Interviewer: The target is a carboxymuconolactone decarboxylase-like domain-containing protein: MTSVNLGEQHPSVYQNLMMLDAGVKAALETAGVDPLLVELVKIRVSQLNGCAFCLRLHTRAALAKGESADRLAVVAAWWESQYFSDKERAALALAEQVTALAVPDRRAWDDGSLTDVQVSAIGWLATVMNAWNRVAITSHYPVAP

The starting design is a 79-residue minibinder: GPTIEELKKQAEELLEELREALEERASSDEIYEQYDEIDDLNLVFAEVISDFDEEQVEEFSKIMYKVTQKLFEVIDELF

Co-folded model of the target and the binder:
């Protein structure tokens, strides 16, 4: 089966997504969101979407930044673990809501652990990460040993 | 503001730095610093993109796509 690579066909569109990504990174830094938490959100979104390329990429990035293998092993079930702070749990819950777009009765992330600017920056992060997952999956990015 | 030629030169320098980093098996710290430089260049371009025509934007975008693909290759090979 022949695959089409979205970035190869439309480099300018890909570049626009890169520029948005860079803007979101700047917003996260200004909002004081921990770079390790940024990687956890990217990993969780990638788990939910089944993006192997993004999972490996961001797992490697998290480990390079000092994340522990134990925390990464359980982030897929973060609500069942004491490894994650109130802020981390709020961010992960928000990322799941952005990704699933379910109609919730109550917003688990809305417990005051995040400031409004942090909520907005993390919401954008999850949104952009969802876009990257779709680009990688649709383009059939290889994930070889 | 920067000219498109200055931005293209910066992008091509990043590409060469990534090639060298791969050959020299640079540390993860060096690779993630290069990642930050790519993000910075993207922010600069976003601020000035309206100064350039479609051909200039397309040309720069092709170079930056190569830079980004090289970065991911380097991460995959060294980590």
């Amino acid at each position: 089966m022949t695959s089409v690579n979205l970035g190869e066909q439309h480099p300018s569109v890909y570049q626009n997504l890169m520029m948005l990504d860079a803007g979101v990174k700047a917003a996260l830094e200004t909002a004081g969101v921990d770079p390790l938490l940024v990687e956890l959100v990217k990993i969780r979104v990638s788990q939910l979407n089944g993006c192997a390329f993004c999972l490996r990429l961001h797992t490697r990035a998290a480990l390079a930044k000092g994340e522990s293998a134990d925390r990464l092993a359980v982030v897929a079930a973060w609500w069942e673990s004491q490894y994650f702070s109130d802020k981390e749990r709020a961010a992960l819950a928000l990322a799941e809501q952005v990704t699933a777009l379910a109609v919730p009765d109550r917003r688990a992330w809305d417990d005051g652990s995040l400031t409004d600017v942090q909520v907005s920056a993390i919401g954008w992060l999850a949104t952009v990460m969802n876009a990257w997952n779709r680009v990688a999956i649709t383009s059939h990015y290889p994930v070889a040993p | 503001g920067p000219t498109i030629e200055e931005l293209k030169k910066q992008a091509e320098e990043l590409l060469e730095e990534l090639r060298e980093a791969l050959e020299e098996r640079a540390s993860s710290d060096e690779i993630y610093e290069q990642y930050d430089e790519i993000d910075d260049l993207n922010l600069v371009f976003a601020e000035v993109i309206s100064d350039f025509d479609e051909e200039q934007v397309e040309e720069f975008s092709k170079i930056m796509y190569k830079v980004t693909q090289k970065l991911f290759e380097v991460i995959d090979e060294l980590f």

Where do they meet?

Designer: Binder helices 2 and 3 lie across a mostly helical site. Helix 2 covers target M18, M19, A22 and K25, while helix 3 runs from target P11 and Y14 to F53, L57 and R60. All structures and outcomes here are computed, and only experiments could confirm them.

Interviewer: What comes of changing the binder's F to V at position 45 and Y to H at 65?

Designer: The variant comes out ahead in the prediction and becomes the incumbent, the design to build on. V45 still touches target M19, and H65 still lies against target G7, E8 and Y14. Hydrogen bonds to target N5, S12 and Y14 disappear, so the contacts do not explain the gain.

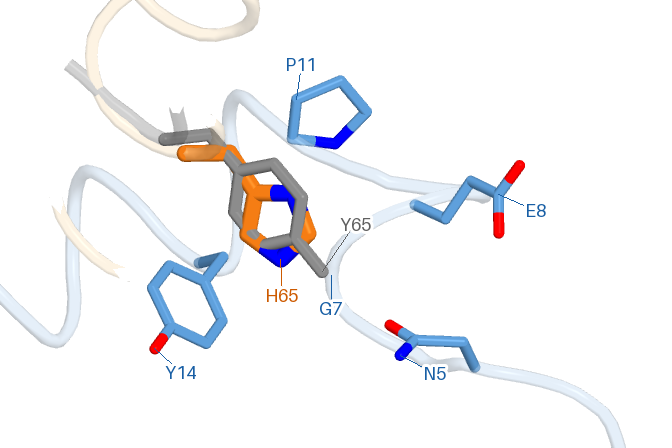
Y to H at position 65 near target N5, E8 and Y14, with the old side chain gray, the new orange and target residues blue. Throughout, dashed lines are the polar contacts of just the one model drawn; only those that persist from model to model count as bonds in the text.

Interviewer: And S to A at position 28, S to L at 61 and F to N at 72?

Designer: That is predicted to be very harmful, and the binder cannot be placed reliably. Losing F72's ring against target F53 and L57 could be responsible, as could crowding near target P11, where the small S61 sits.

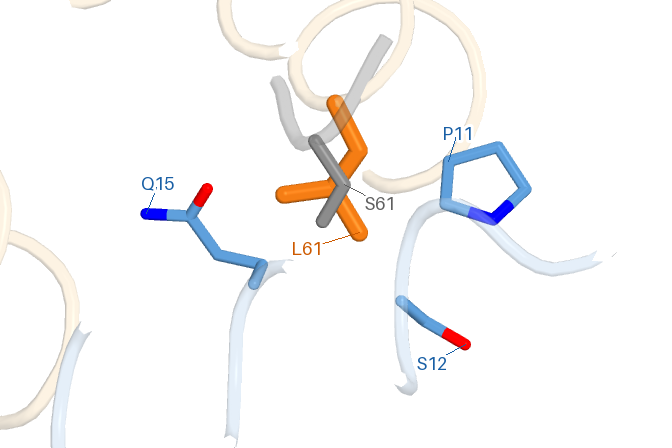
S to L at position 61, with target P11, S12 and Q15.

Interviewer: What about I to S at position 38, D to P at 39 and F to I at 79?

Designer: It falls far behind in the prediction, with no dependable binding arrangement. Proline removes the charge that pairs with target K25 and probably disrupts helix 2, though its effect is not isolated.

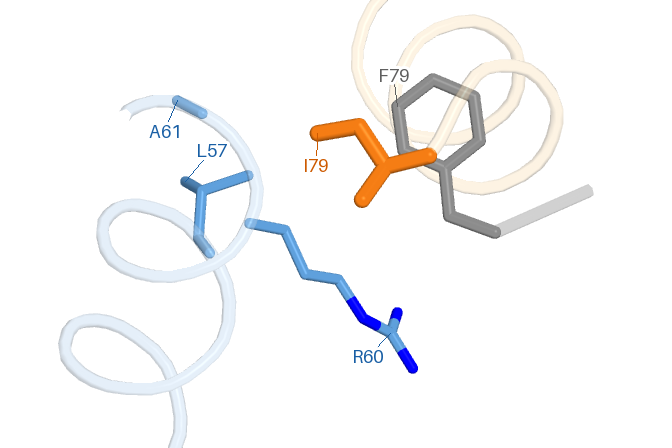
F to I at position 79, with target L57, R60 and A61.

Interviewer: N to F at position 42, S to A at 61 and F to N at 79?

Designer: This set is predicted to be very harmful and leaves the placement uncertain. Phenylalanine cannot reproduce N42's hydrogen bond to target Q15, and asparagine may poorly replace F79 against target R60.

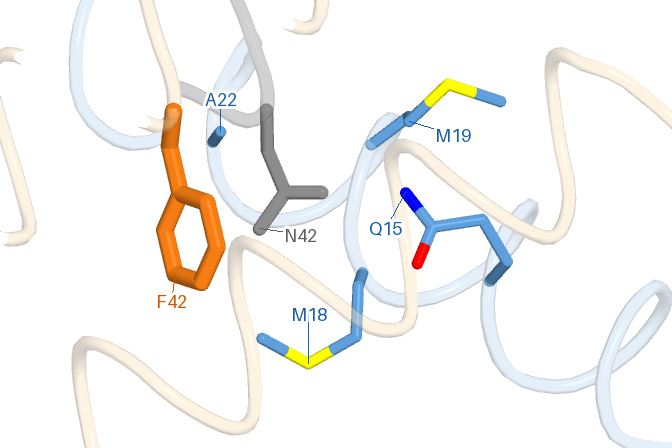
N to F at position 42, overlaid on the earlier pose, with target Q15, M18 and M19.

Interviewer: How does T to N at position 68 fare?

Designer: It is predicted to be helpful and is kept. Threonine only rests against target Y14, whereas asparagine hydrogen-bonds to it and also reaches target M18. Its longer polar side chain plausibly suits the tyrosine's hydroxyl.

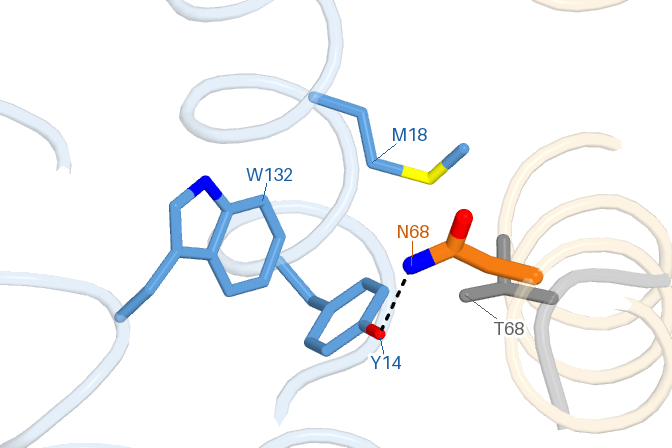
T to N at position 68, with target Y14, M18 and W132.

Interviewer: D to Y at position 39, Q to R at 69 and F to Y at 72?

Designer: The prediction is level, so the incumbent stays. Y39 trades a salt bridge with target K25 for a hydrogen bond to target D21, removing a close pair of negative charges. R69 loses hydrogen bonds to target Y14 and Y141, while Y72 preserves the aromatic packing. Gains and losses may cancel.

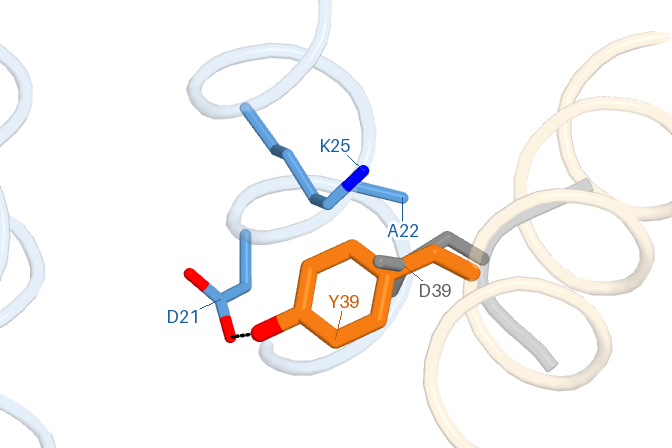
D to Y at position 39, with target D21, A22 and K25.

Interviewer: Take Y to M at position 32, N to H at 68 and F to L at 79.

Designer: This variant comes out ahead in the prediction, and all three carry forward. H68 keeps the hydrogen bond to target Y14 and adds contact with target W132. M32 gives up a bond to target A61's backbone and settles on target A64, while L79 retains only target R60. Histidine's ability to both bond and pack is an attractive explanation, but the credit cannot be divided.

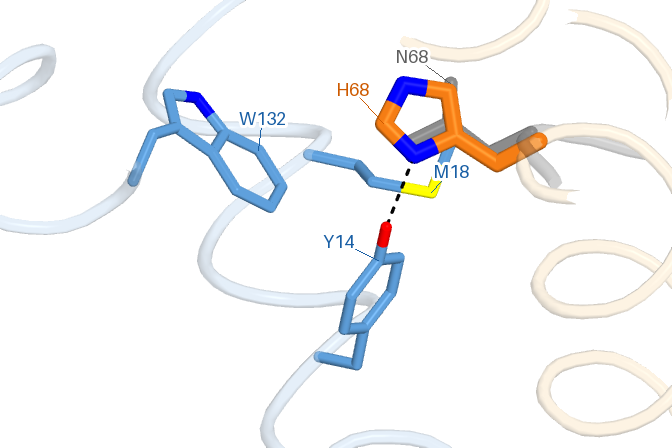
N to H at position 68, with target Y14, M18 and W132.

Interviewer: V to I at position 57 with D to S at 76?

Designer: The pair is predicted to be harmless but is not adopted. Position 57 only grazes target S12 either way. S76 loses salt bridges to target R56 and R60 while keeping its backbone hydrogen bond, suggesting those bridges add little.

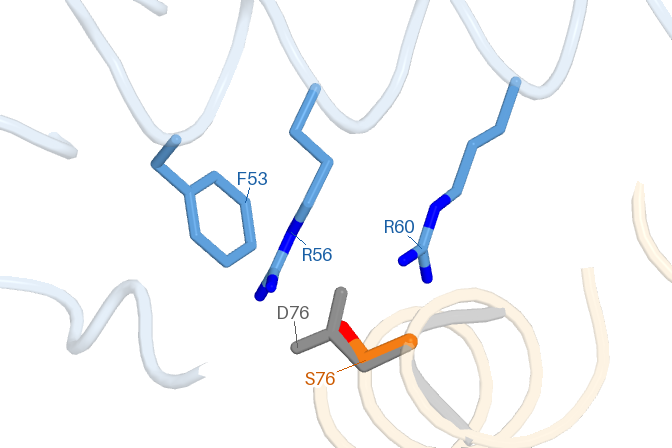
D to S at position 76, with target F53, R56 and R60.

Interviewer: What of N to K at position 42, H to Y at 65 and H to M at 68?

Designer: The prediction puts it far behind. K42 loses target Q15 and M19, and M68 loses both target W132 and the hydrogen bond to target Y14. Y65's bond to target N5 apparently cannot compensate.

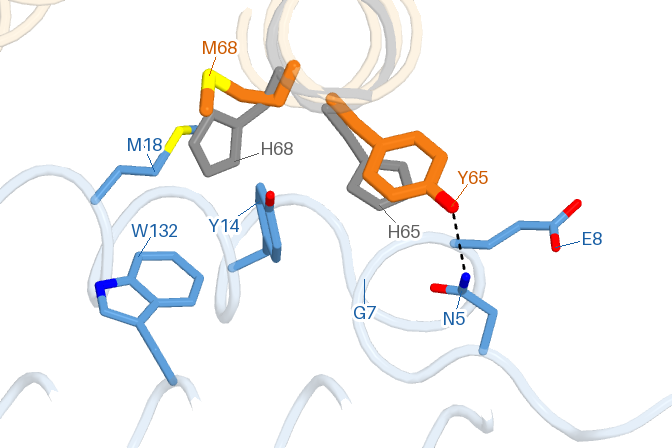
H to Y at position 65 and H to M at 68, with target N5, Y14, M18 and W132.

Interviewer: And M to L at position 32?

Designer: It is predicted to be harmless, and methionine stays. Leucine touches target K65 as well as A64, so either hydrophobic side chain seems adequate here.

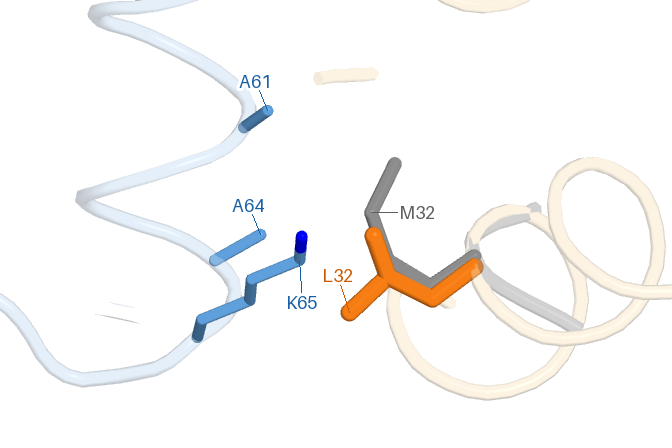
M to L at position 32, with target A61, A64 and K65.

Interviewer: S to T at position 28, N to Y at 42 and F to N at 72?

Designer: Together they are predicted to be very harmful. T28 meets target A64, but Y42 loses the bond to target Q15, and N72 loses target L57 and Y141. A small amide probably covers that hydrophobic patch poorly.

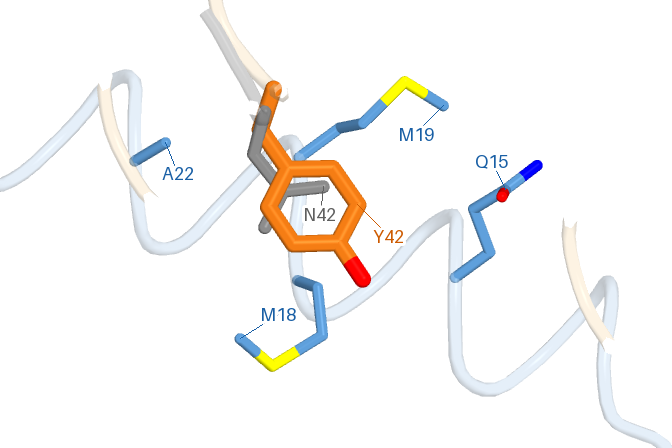
N to Y at position 42, with target Q15, M18 and M19.

Interviewer: How about D to S at position 39 and H to F at 65?

Designer: They come out even in the prediction and are set aside. S39 loses the salt bridge but still touches target K25, and F65 preserves histidine's packing. That charge pair looks dispensable.

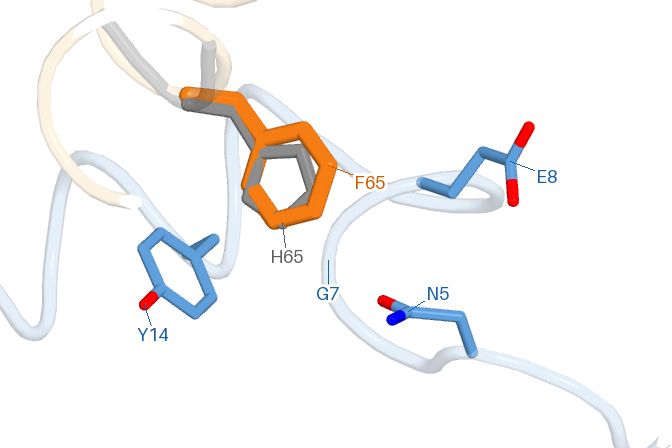
H to F at position 65, with target G7, E8 and Y14.

Interviewer: H to Y at position 65 alone?

Designer: The substitution is predicted to be harmless, and histidine remains. Tyrosine regains its bond to target N5 without net benefit. This points to K42, M68 or both as the trouble in the earlier triple variant.

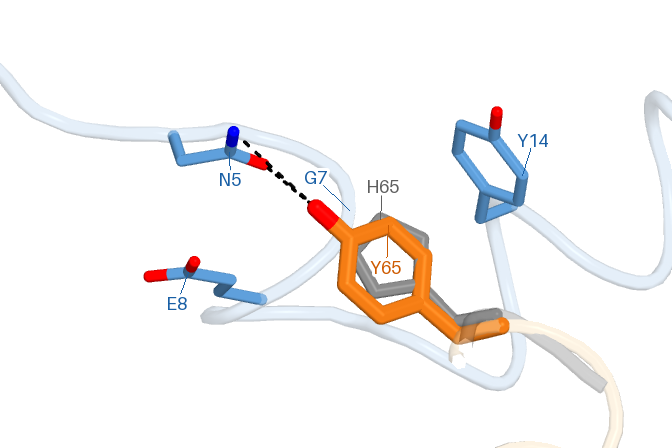
H to Y at position 65, with target N5, G7, E8 and Y14.

Interviewer: L to R at position 43, S to N at 61 and F to M at 72?

Designer: That lands far behind in the prediction. R43 exchanges packing on target A22 for a salt bridge with target E29, while N61 and M72 keep the same neighbours. Binder I75 also loses its backbone bond to target R60, but the contacts hardly explain so large a drop.

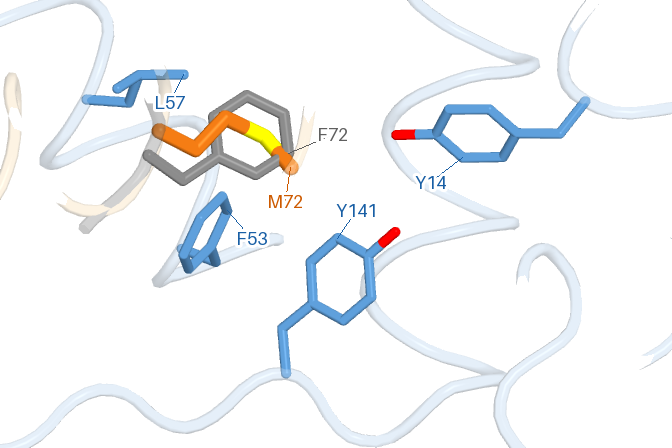
F to M at position 72, with target F53, L57 and Y141.

Interviewer: What does H to A at position 65 do?

Designer: It is predicted to be very harmful. Alanine cannot reach target G7, E8 or Y14, and binder Q69 loses its hydrogen bonds too. Since histidine, tyrosine and phenylalanine are all tolerated, the ring's broad surface seems to be what matters.

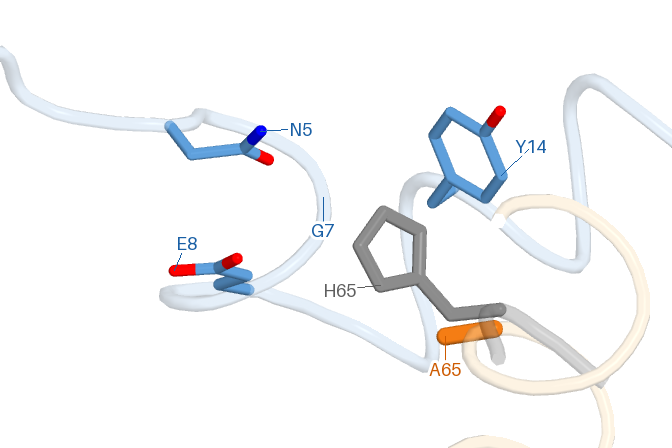
H to A at position 65, with target G7, E8 and Y14.

Interviewer: H to N at position 65 with Q to T at 69?

Designer: The pair comes out behind in the prediction. N65 holds only target Y14, and T69 makes no lasting contact, losing the bonds to target Y14 and Y141. Both may be too short.

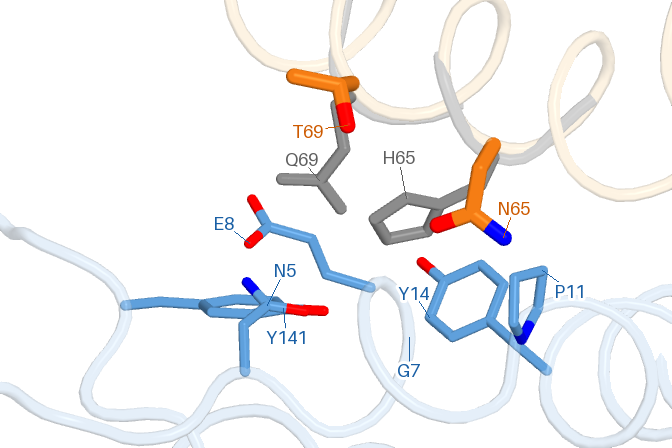
H to N at position 65 and Q to T at 69, with target E8, Y14 and Y141.

Interviewer: N to T at position 42 and S to T at 61?

Designer: These are predicted to be harmful. T61 gains a hydrogen bond to target S12's backbone, but T42 loses the one to target Q15, and binder V45 leaves target M19. The branched threonines may disturb the fit.

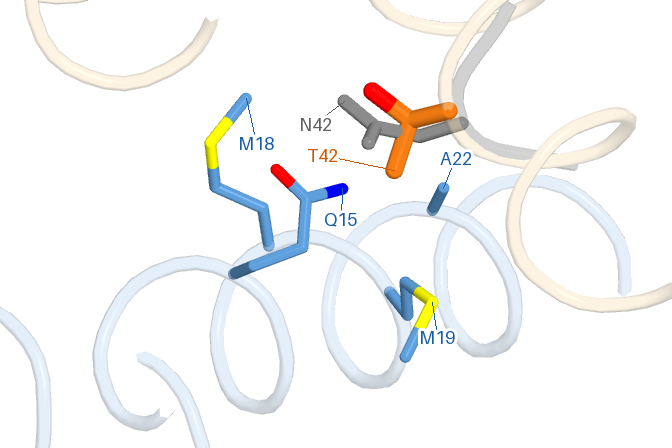
N to T at position 42, with target Q15, M19 and A22.

Interviewer: And N to L at position 42, K to Q at 62 and F to L at 72?

Designer: The variant comes out far behind in the prediction. Q62 still touches target P11, but L72 loses target Y141. L42, though close to asparagine in size, cannot hydrogen-bond to target Q15. Either loss could matter.

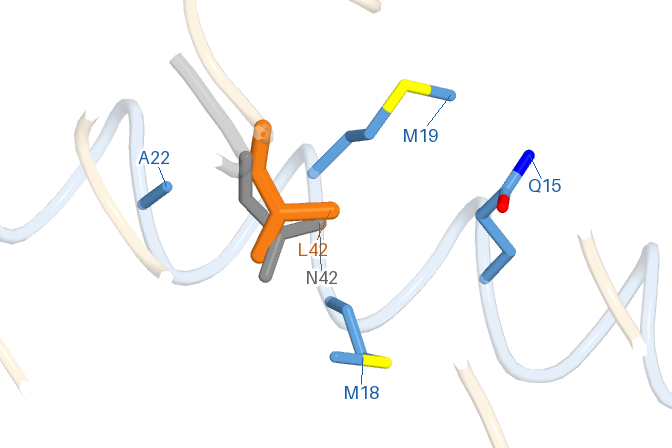
N to L at position 42, with target Q15, M18 and A22.

Interviewer: Which design is best overall?

Designer: The one carrying M32, V45, H65, H68 and L79, which comes out far ahead of the start in the prediction, with a confidently modelled interface: GPTIEELKKQAEELLEELREALEERASSDEIMEQYDEIDDLNLVVAEVISDFDEEQVEEFSKIMHKVHQKLFEVIDELL

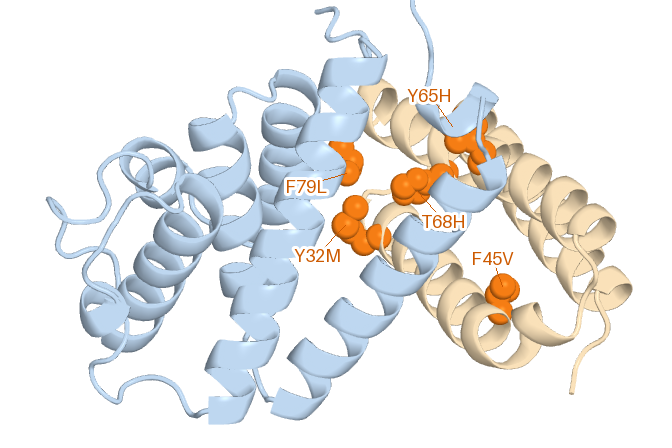
The whole complex, target pale blue and binder pale orange, with side chains that differ from the start as orange spheres.

Interviewer: What does this target want from a binder?

Designer: The predictions favor an aromatic ring at binder position 65, against target G7, E8 and Y14, and a side chain at 68 that hydrogen-bonds to target Y14, with histidine also reaching target W132. They favor keeping asparagine at 42 for target Q15 and an aromatic residue at 72 for target F53 and L57, although that evidence comes only from combined substitutions. Binder position 32 accepts methionine or leucine, and the salt bridges from 39 and 76 appear optional. The predictions argue against small residues at 65 and, less directly, against replacing N42, removing the ring at 72 or putting proline in helix 2.